# Reading a minibinder interface, side chain by side chain

The starting design is a 69-residue minibinder with three helices, set against a largely helical surface of a putative cobalamin binding protein from Methanolobus.

Target: MNENDSTKRELINKAKNSVINFNDAEATNVAMETIRSGIDPVDIIEEGFIEGMKTIGDGFESGKMSLMDILTASKTMNKGISLLKPAAISAHEDSCFFGNLMLSL

Starting design: SYEARIAETKRRLRATIAELERILAAETDPDQRKLIKDVIEALKSKLADPNIEPMPVVALIFKIPFNNL

Structure prediction before any mutation:
């Protein structure tokens, strides 16, 4: 429980920073570590990658970041998220209490 | 004024679309070209929205990358 929360916080920070620093390799590494660790990918996307994009967006609105910086950060985020989307679907089905119900739909 | 803020949002959208089209014209990386095209299309769609509200342009960019995954 506490170990999983600590690992999740660390991955959230890595995901956020990967976007801020335009680090494609770190974004993909974070996505793979999320999958291996069994952490909910939605939390990494929303609290990590998206928060990184918001930081870039704040910089754009304040004049510190360019339109190209937004485009580059978006590409980095998409690389991480594209790896997480299949795992997010699988993890939901595997961990969902309504697994039989979802299969019948 | 609310109407003045909507007009400012539209002005920023048009300016951002124009800049993105210039950037796209010079871009050769297929992945980057797709990203730029997707952003342009989303901004144009918002500019055509009769119910547009004042907003930062960056909010639309966040939505675009998320929706295209």
């Amino acid at each position: 429980m506490n170990e999983n929360d600590s690992t999740k916080r660390e991955l959230i920070n890595k995901a956020k920073n990967s976007v801020i620093n335009f680090n494609d390799a770190e974004a993909t590494n974070v996505a793979m570590e999320t999958i291996r660790s069994g952490i909910d990918p939605v939390d990494i996307i929303e609290e990590g990658f998206i928060e990184g994009m918001k930081t870039i967006g704040d910089g754009f609105e304040s004049g510190k970041m360019s339109l190209m910086d937004i485009l580059t950060a978006s590409k980095t985020m998409n690389k991480g998220i594209s790896l997480l989307k299949p795992a997010a679907i699988s993890a939901h089905e595997d961990s969902c209490f309504f697994g039989n119900l979802m299969l019948s739909l | 004024s609310y109407e003045a803020r909507i007009a400012e949002t539209k002005r920023r959208l048009r300016a951002t679309i124009a800049e993105l089209e210039r950037i796209l014209a010079a871009e050769t990386d297929p992945d980057q070209r797709k990203l730029i095209k997707d952003v342009i299309e989303a901004l144009k769609s918002k500019l055509a929205d009769p119910n547009i509200e004042p907003m930062p342009v960056v909010a639309l960019i966040f939505k675009i990358p998320f929706n295209n995954l």

The binder's first helix rests on target L67 and M68, and its second on target L71. The third lies across a broader patch that includes target I50, M53, G57 and I70. All structures and outcomes here are computational predictions, not measurements.

Each mutant carries one replacement in the binder and is compared with the reference, the best design so far.

## 1. E19->K

E19, in helix 1, lies against target L67. Owing to lysine here, the predicted complex weakens. No reliable pose emerges, so contacts cannot explain the loss, though a positive charge may be unwelcome.

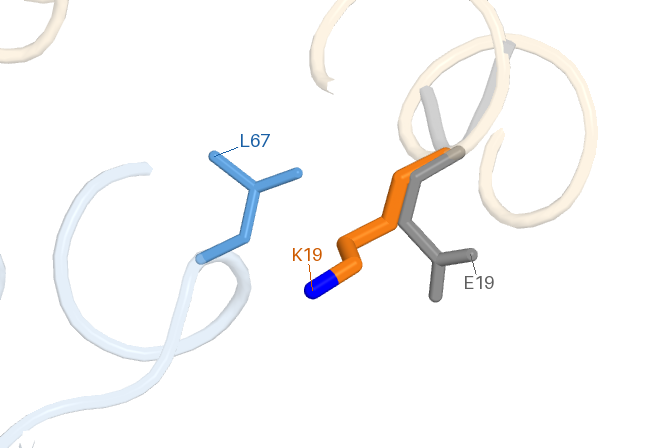
E19->K overlaid on the reference pose near target L67, with the old side chain gray, the new one orange and target residues blue. Only one of the repeated predictions is pictured each time, with dashes for its possible hydrogen bonds; the text goes by what most predictions agree on, which may be fewer bonds.

## 2. P56->Y

P56, in the loop before helix 3, grazes target E61. With tyrosine introduced, predicted affinity falls. The binder's placement becomes uncertain; proline's rigidity may help position the following helix.

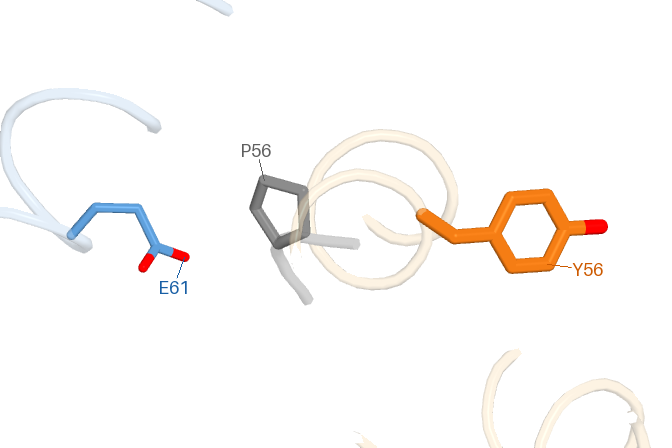
P56->Y overlaid on the reference pose near target E61.

## 3. I61->D

I61, in helix 3, meets target I70. If aspartate takes its place, the target is expected to find the binder a far looser partner. No dependable pose remains, probably because burying a charge against a hydrophobic side chain is costly.

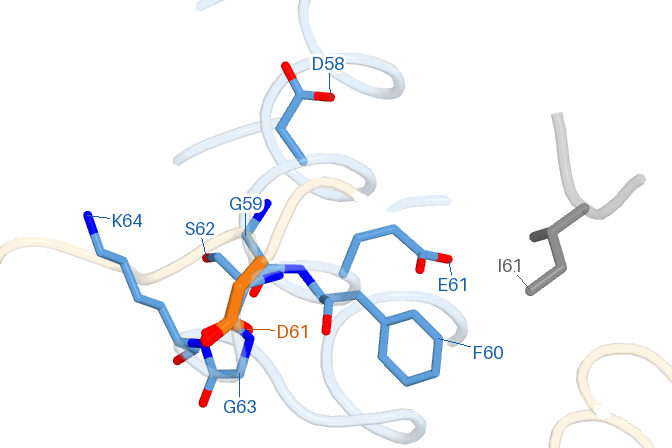
I61->D overlaid on the reference pose, with target D58 through K64.

## 4. I36->L

I36, in helix 2, rests on target L71. Owing to leucine, the modelled complex weakens. Its arrangement is unresolved, but the two side chains are isomers, which suggests that shape matters beyond hydrophobicity.

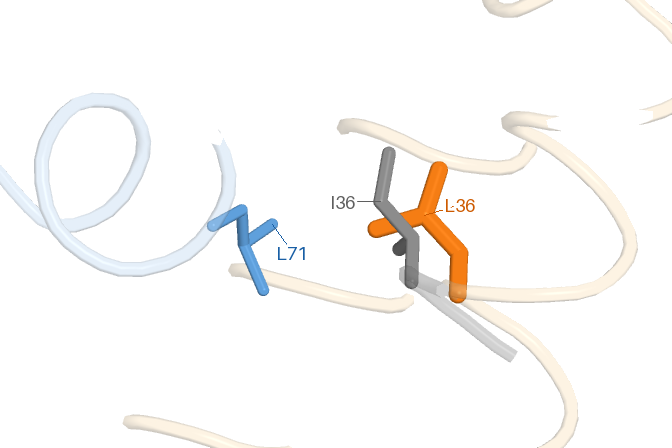
I36->L beside target L71.

## 5. I36->W

The same isoleucine against target L71 now becomes tryptophan. With this ring introduced, computed affinity drops. Again there is no trustworthy pose. Taken with leucine, this suggests a preference for isoleucine's compact, beta-branched shape.

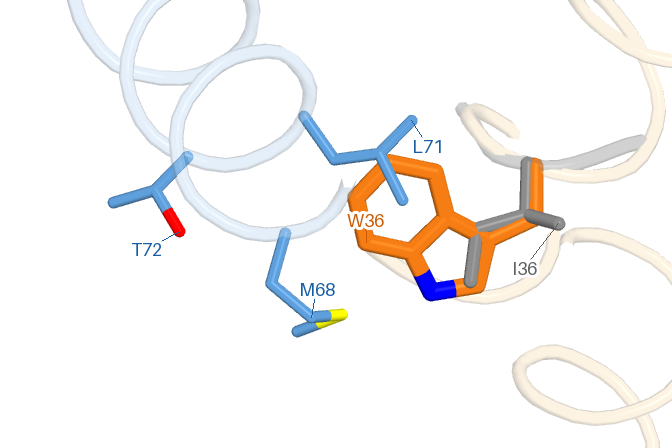
I36->W overlaid on the reference pose near target M68, L71 and T72.

## 6. L69->F

The binder's terminal L69 touches target N78 and I81, with a backbone hydrogen bond to target K85. Given phenylalanine, the binder is predicted to be an essentially unchanged partner. F69 meets target I81, K85, M102 and L105; binder F66 gains target S104 and L105, and binder P56 settles against target E61. Losing the hydrogen bond and the target N78 contact may offset these gains. The reference keeps leucine.

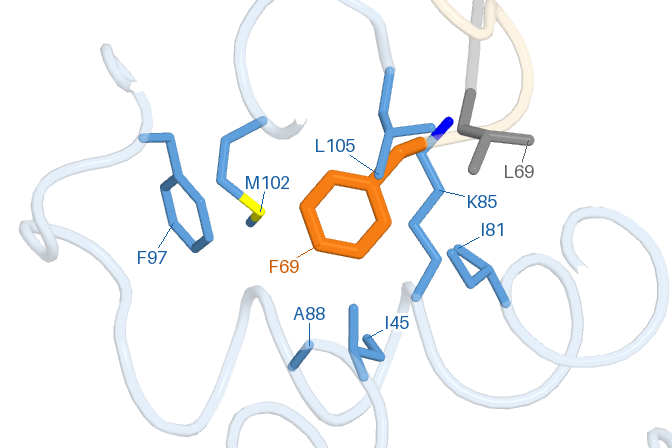
L69->F among target residues including I81, K85, M102 and L105.

## 7. L20->Y

L20, in helix 1, presses on target L67. Owing to tyrosine, the predicted complex weakens greatly. The binder cannot be placed reliably, plausibly because the ring needs more room than this spot offers.

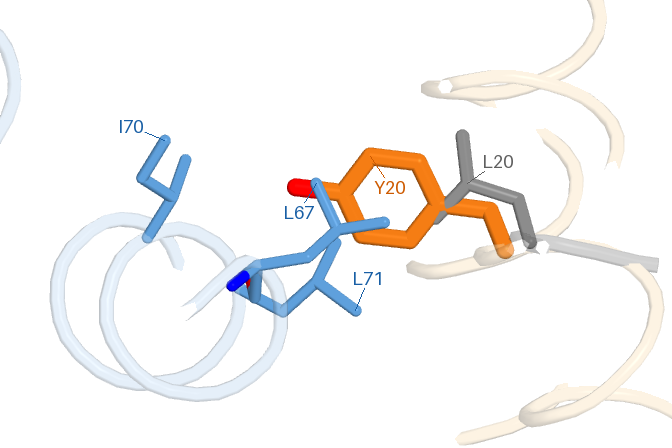
L20->Y overlaid on the reference pose near target L67, I70 and L71.

## 8. F62->D

F62, in helix 3, covers target M53 and K54. With aspartate introduced, predicted affinity falls. No clear pose results. Any attraction to the lysine probably cannot repay the loss of aromatic packing.

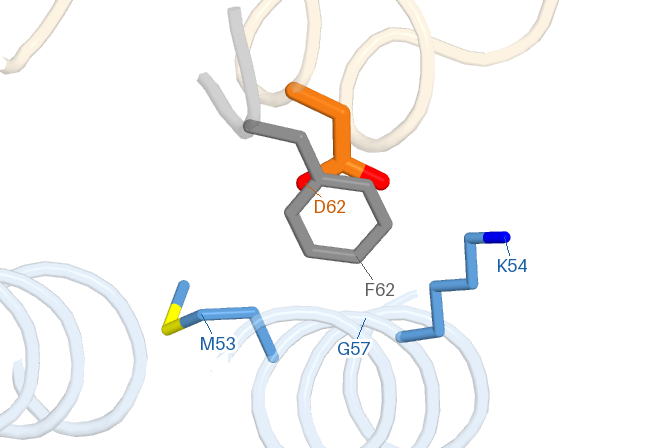
F62->D overlaid on the reference pose near target M53, K54 and G57.

## 9. R12->K

R12, in helix 1, brushes target F60 and E61. If lysine stands here, the target is expected to hold the binder about as tightly. K12 makes no lasting contact, and binder F62 loses target K54. Arginine's light touch seems dispensable in this setting, though the reference retains it.

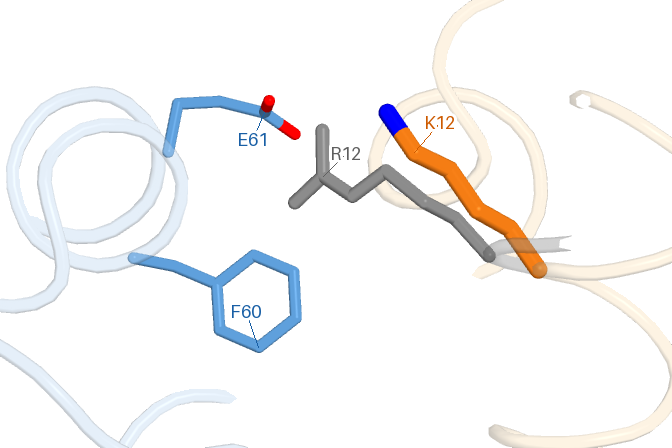
R12->K near target F60 and E61.

## 10. R12->Y

Tyrosine now replaces the arginine skirting target F60 and E61. The modelled complex stays about as strong as before. Y12 finds no steady partner, while binder F66 gains target L105. Positive charge is apparently optional here, and the reference stands.

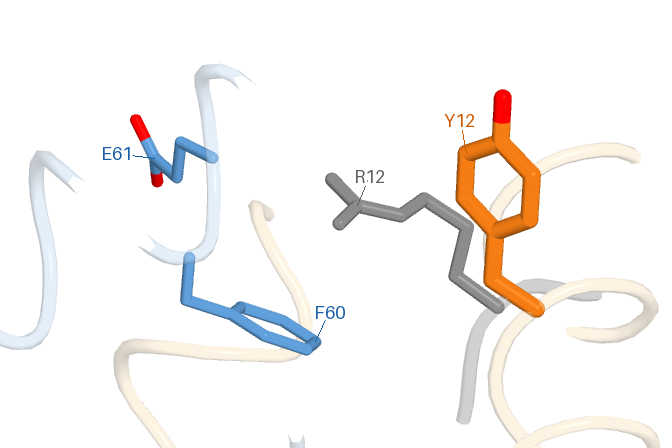
R12->Y near target F60 and E61.

## 11. R12->D

Aspartate reverses the charge of the same arginine beside target F60 and E61. With it introduced, computed affinity declines. The pose is uncertain, but since lysine and tyrosine are tolerated, repulsion from target E61 is a reasonable inference.

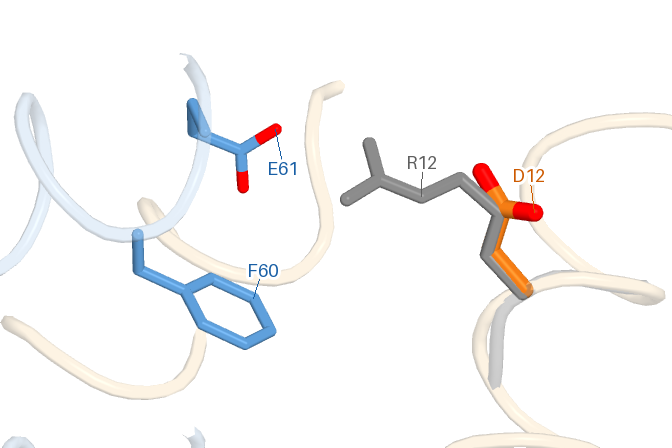
R12->D overlaid on the reference pose near target F60 and E61.

## 12. V39->I

V39, in helix 2, has no persistent target contact. If isoleucine is built in, the binder is predicted to be a tighter partner. I39 just reaches target L71, while binder F62 loses target K54. The extra carbon may fill a small gap, although the contacts explain little. This mutant replaces the starting design as the reference.

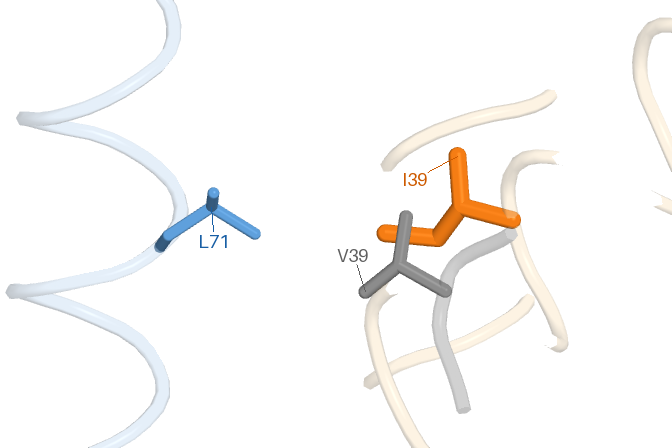
V39->I beside target L71.

## 13. I23->W

I23, in helix 1, sits against target M68 and L71 in the new reference. Owing to tryptophan, the modelled complex weakens sharply. No convincing pose survives, suggesting that the indole overfills a snug site.

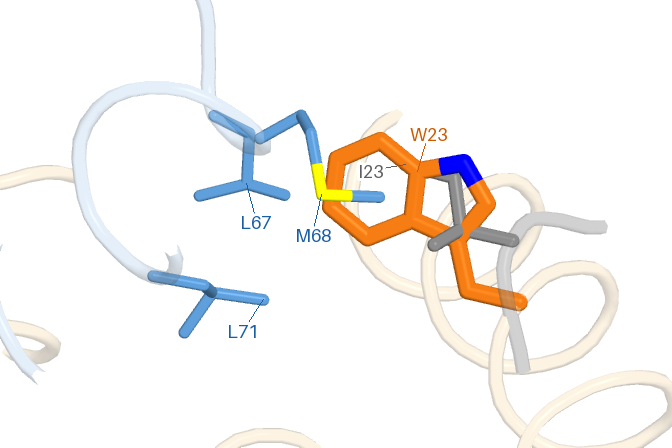
I23->W near target L67, M68 and L71.

## 14. L20->A

L20, still against target L67, becomes alanine. With this replacement, predicted affinity rises greatly. A20 only skims target L67, but binder E19 gains a hydrogen bond to that residue's backbone. Binder R12 now bonds to the backbone of target F60 and leans on target E61. Meanwhile, binder T16 and F66 lose target L67 and I50 respectively, and binder Q32 loses a hydrogen bond to the backbone of target L71.

A small side chain probably lets helix 1 seat better, consistent with tyrosine's opposite effect. This mutant, carrying I39 and A20, becomes the reference.

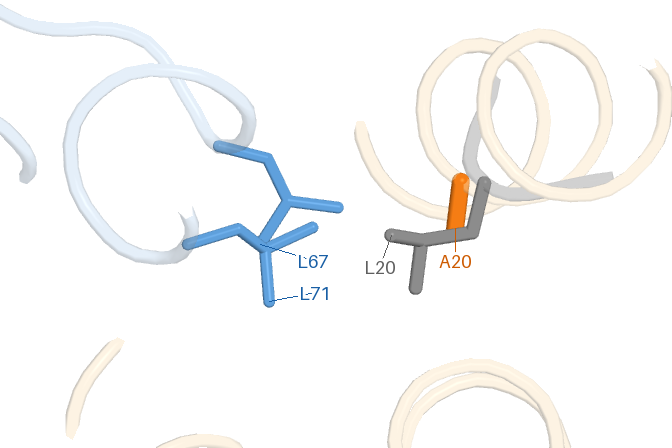
L20->A near target L67 and L71.

## 15. P65->I

P65, in helix 3, has no steady target contact in the current reference. If isoleucine replaces it, the target is expected to find the binder a tighter partner. I65 rests on target S74, and binder F66 trades target I70 and S74 for target I50, M53 and M77. Binder L35 loses target L71. Proline cannot donate a backbone hydrogen bond, so its removal may regularize the helix while isoleucine adds packing. This mutant becomes the reference.

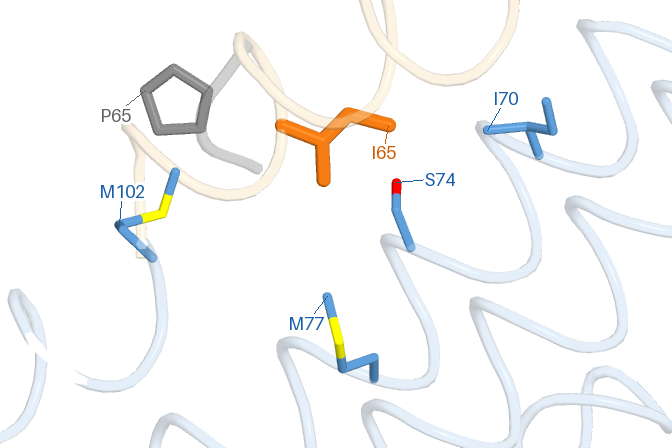
P65->I near target I70, S74, M77 and M102.

## 16. E19->M

E19 now touches target L67 and hydrogen bonds to the backbones of target L67 and M68. With methionine, the predicted complex holds much as before. M19 keeps the packing without the bonds, and binder I61 loses target L67. Hydrophobic contact may compensate, which would trace lysine's earlier penalty to its charge more than to the missing glutamate. The reference keeps E19.

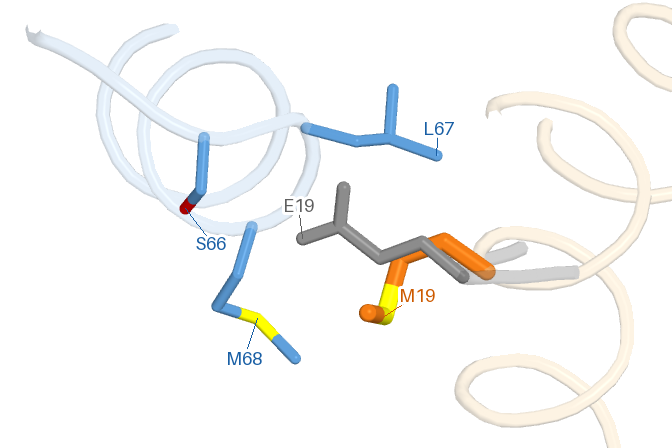
E19->M near target S66, L67 and M68.

## What this target wants

The best design combines V39->I, L20->A and P65->I. It has a confidently modelled interface and is predicted to bind far better than the start.

Best design: SYEARIAETKRRLRATIAEAERILAAETDPDQRKLIKDIIEALKSKLADPNIEPMPVVALIFKIIFNNL

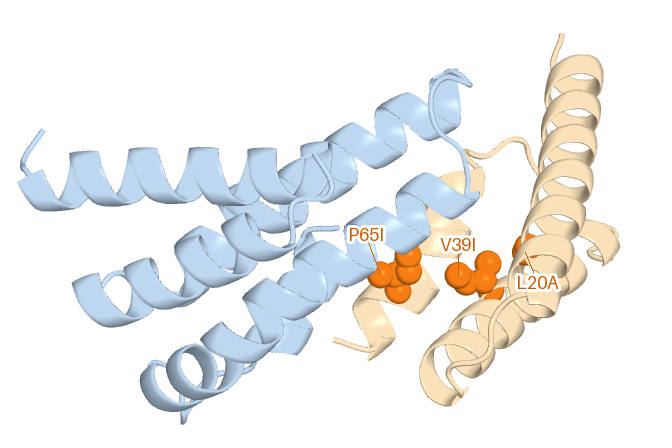
The whole final complex, with the target pale blue, the binder pale orange and side chains that differ from the start as orange spheres.

The predictions favor closely fitted hydrophobic side chains. Binder I23 and I36 hold the patch formed by target L67, M68 and L71. Binder I61, F62, I65 and F66 cover the adjoining surface, including target M53, F60, I70, S74 and M77, and either leucine or phenylalanine serves at binder position 69. Polar contacts complete the interface: binder R12 forms a salt bridge with target E61, and binder E19 bonds to the target backbone, though methionine does about as well there.

On the binder, the predictions prefer a small residue at 20, isoleucine over valine at 39, and isoleucine over proline at 65. They disfavor large aromatic rings at 20, 23, 36 and 56, leucine at 36, aspartate at 12, 61 and 62, and lysine at 19.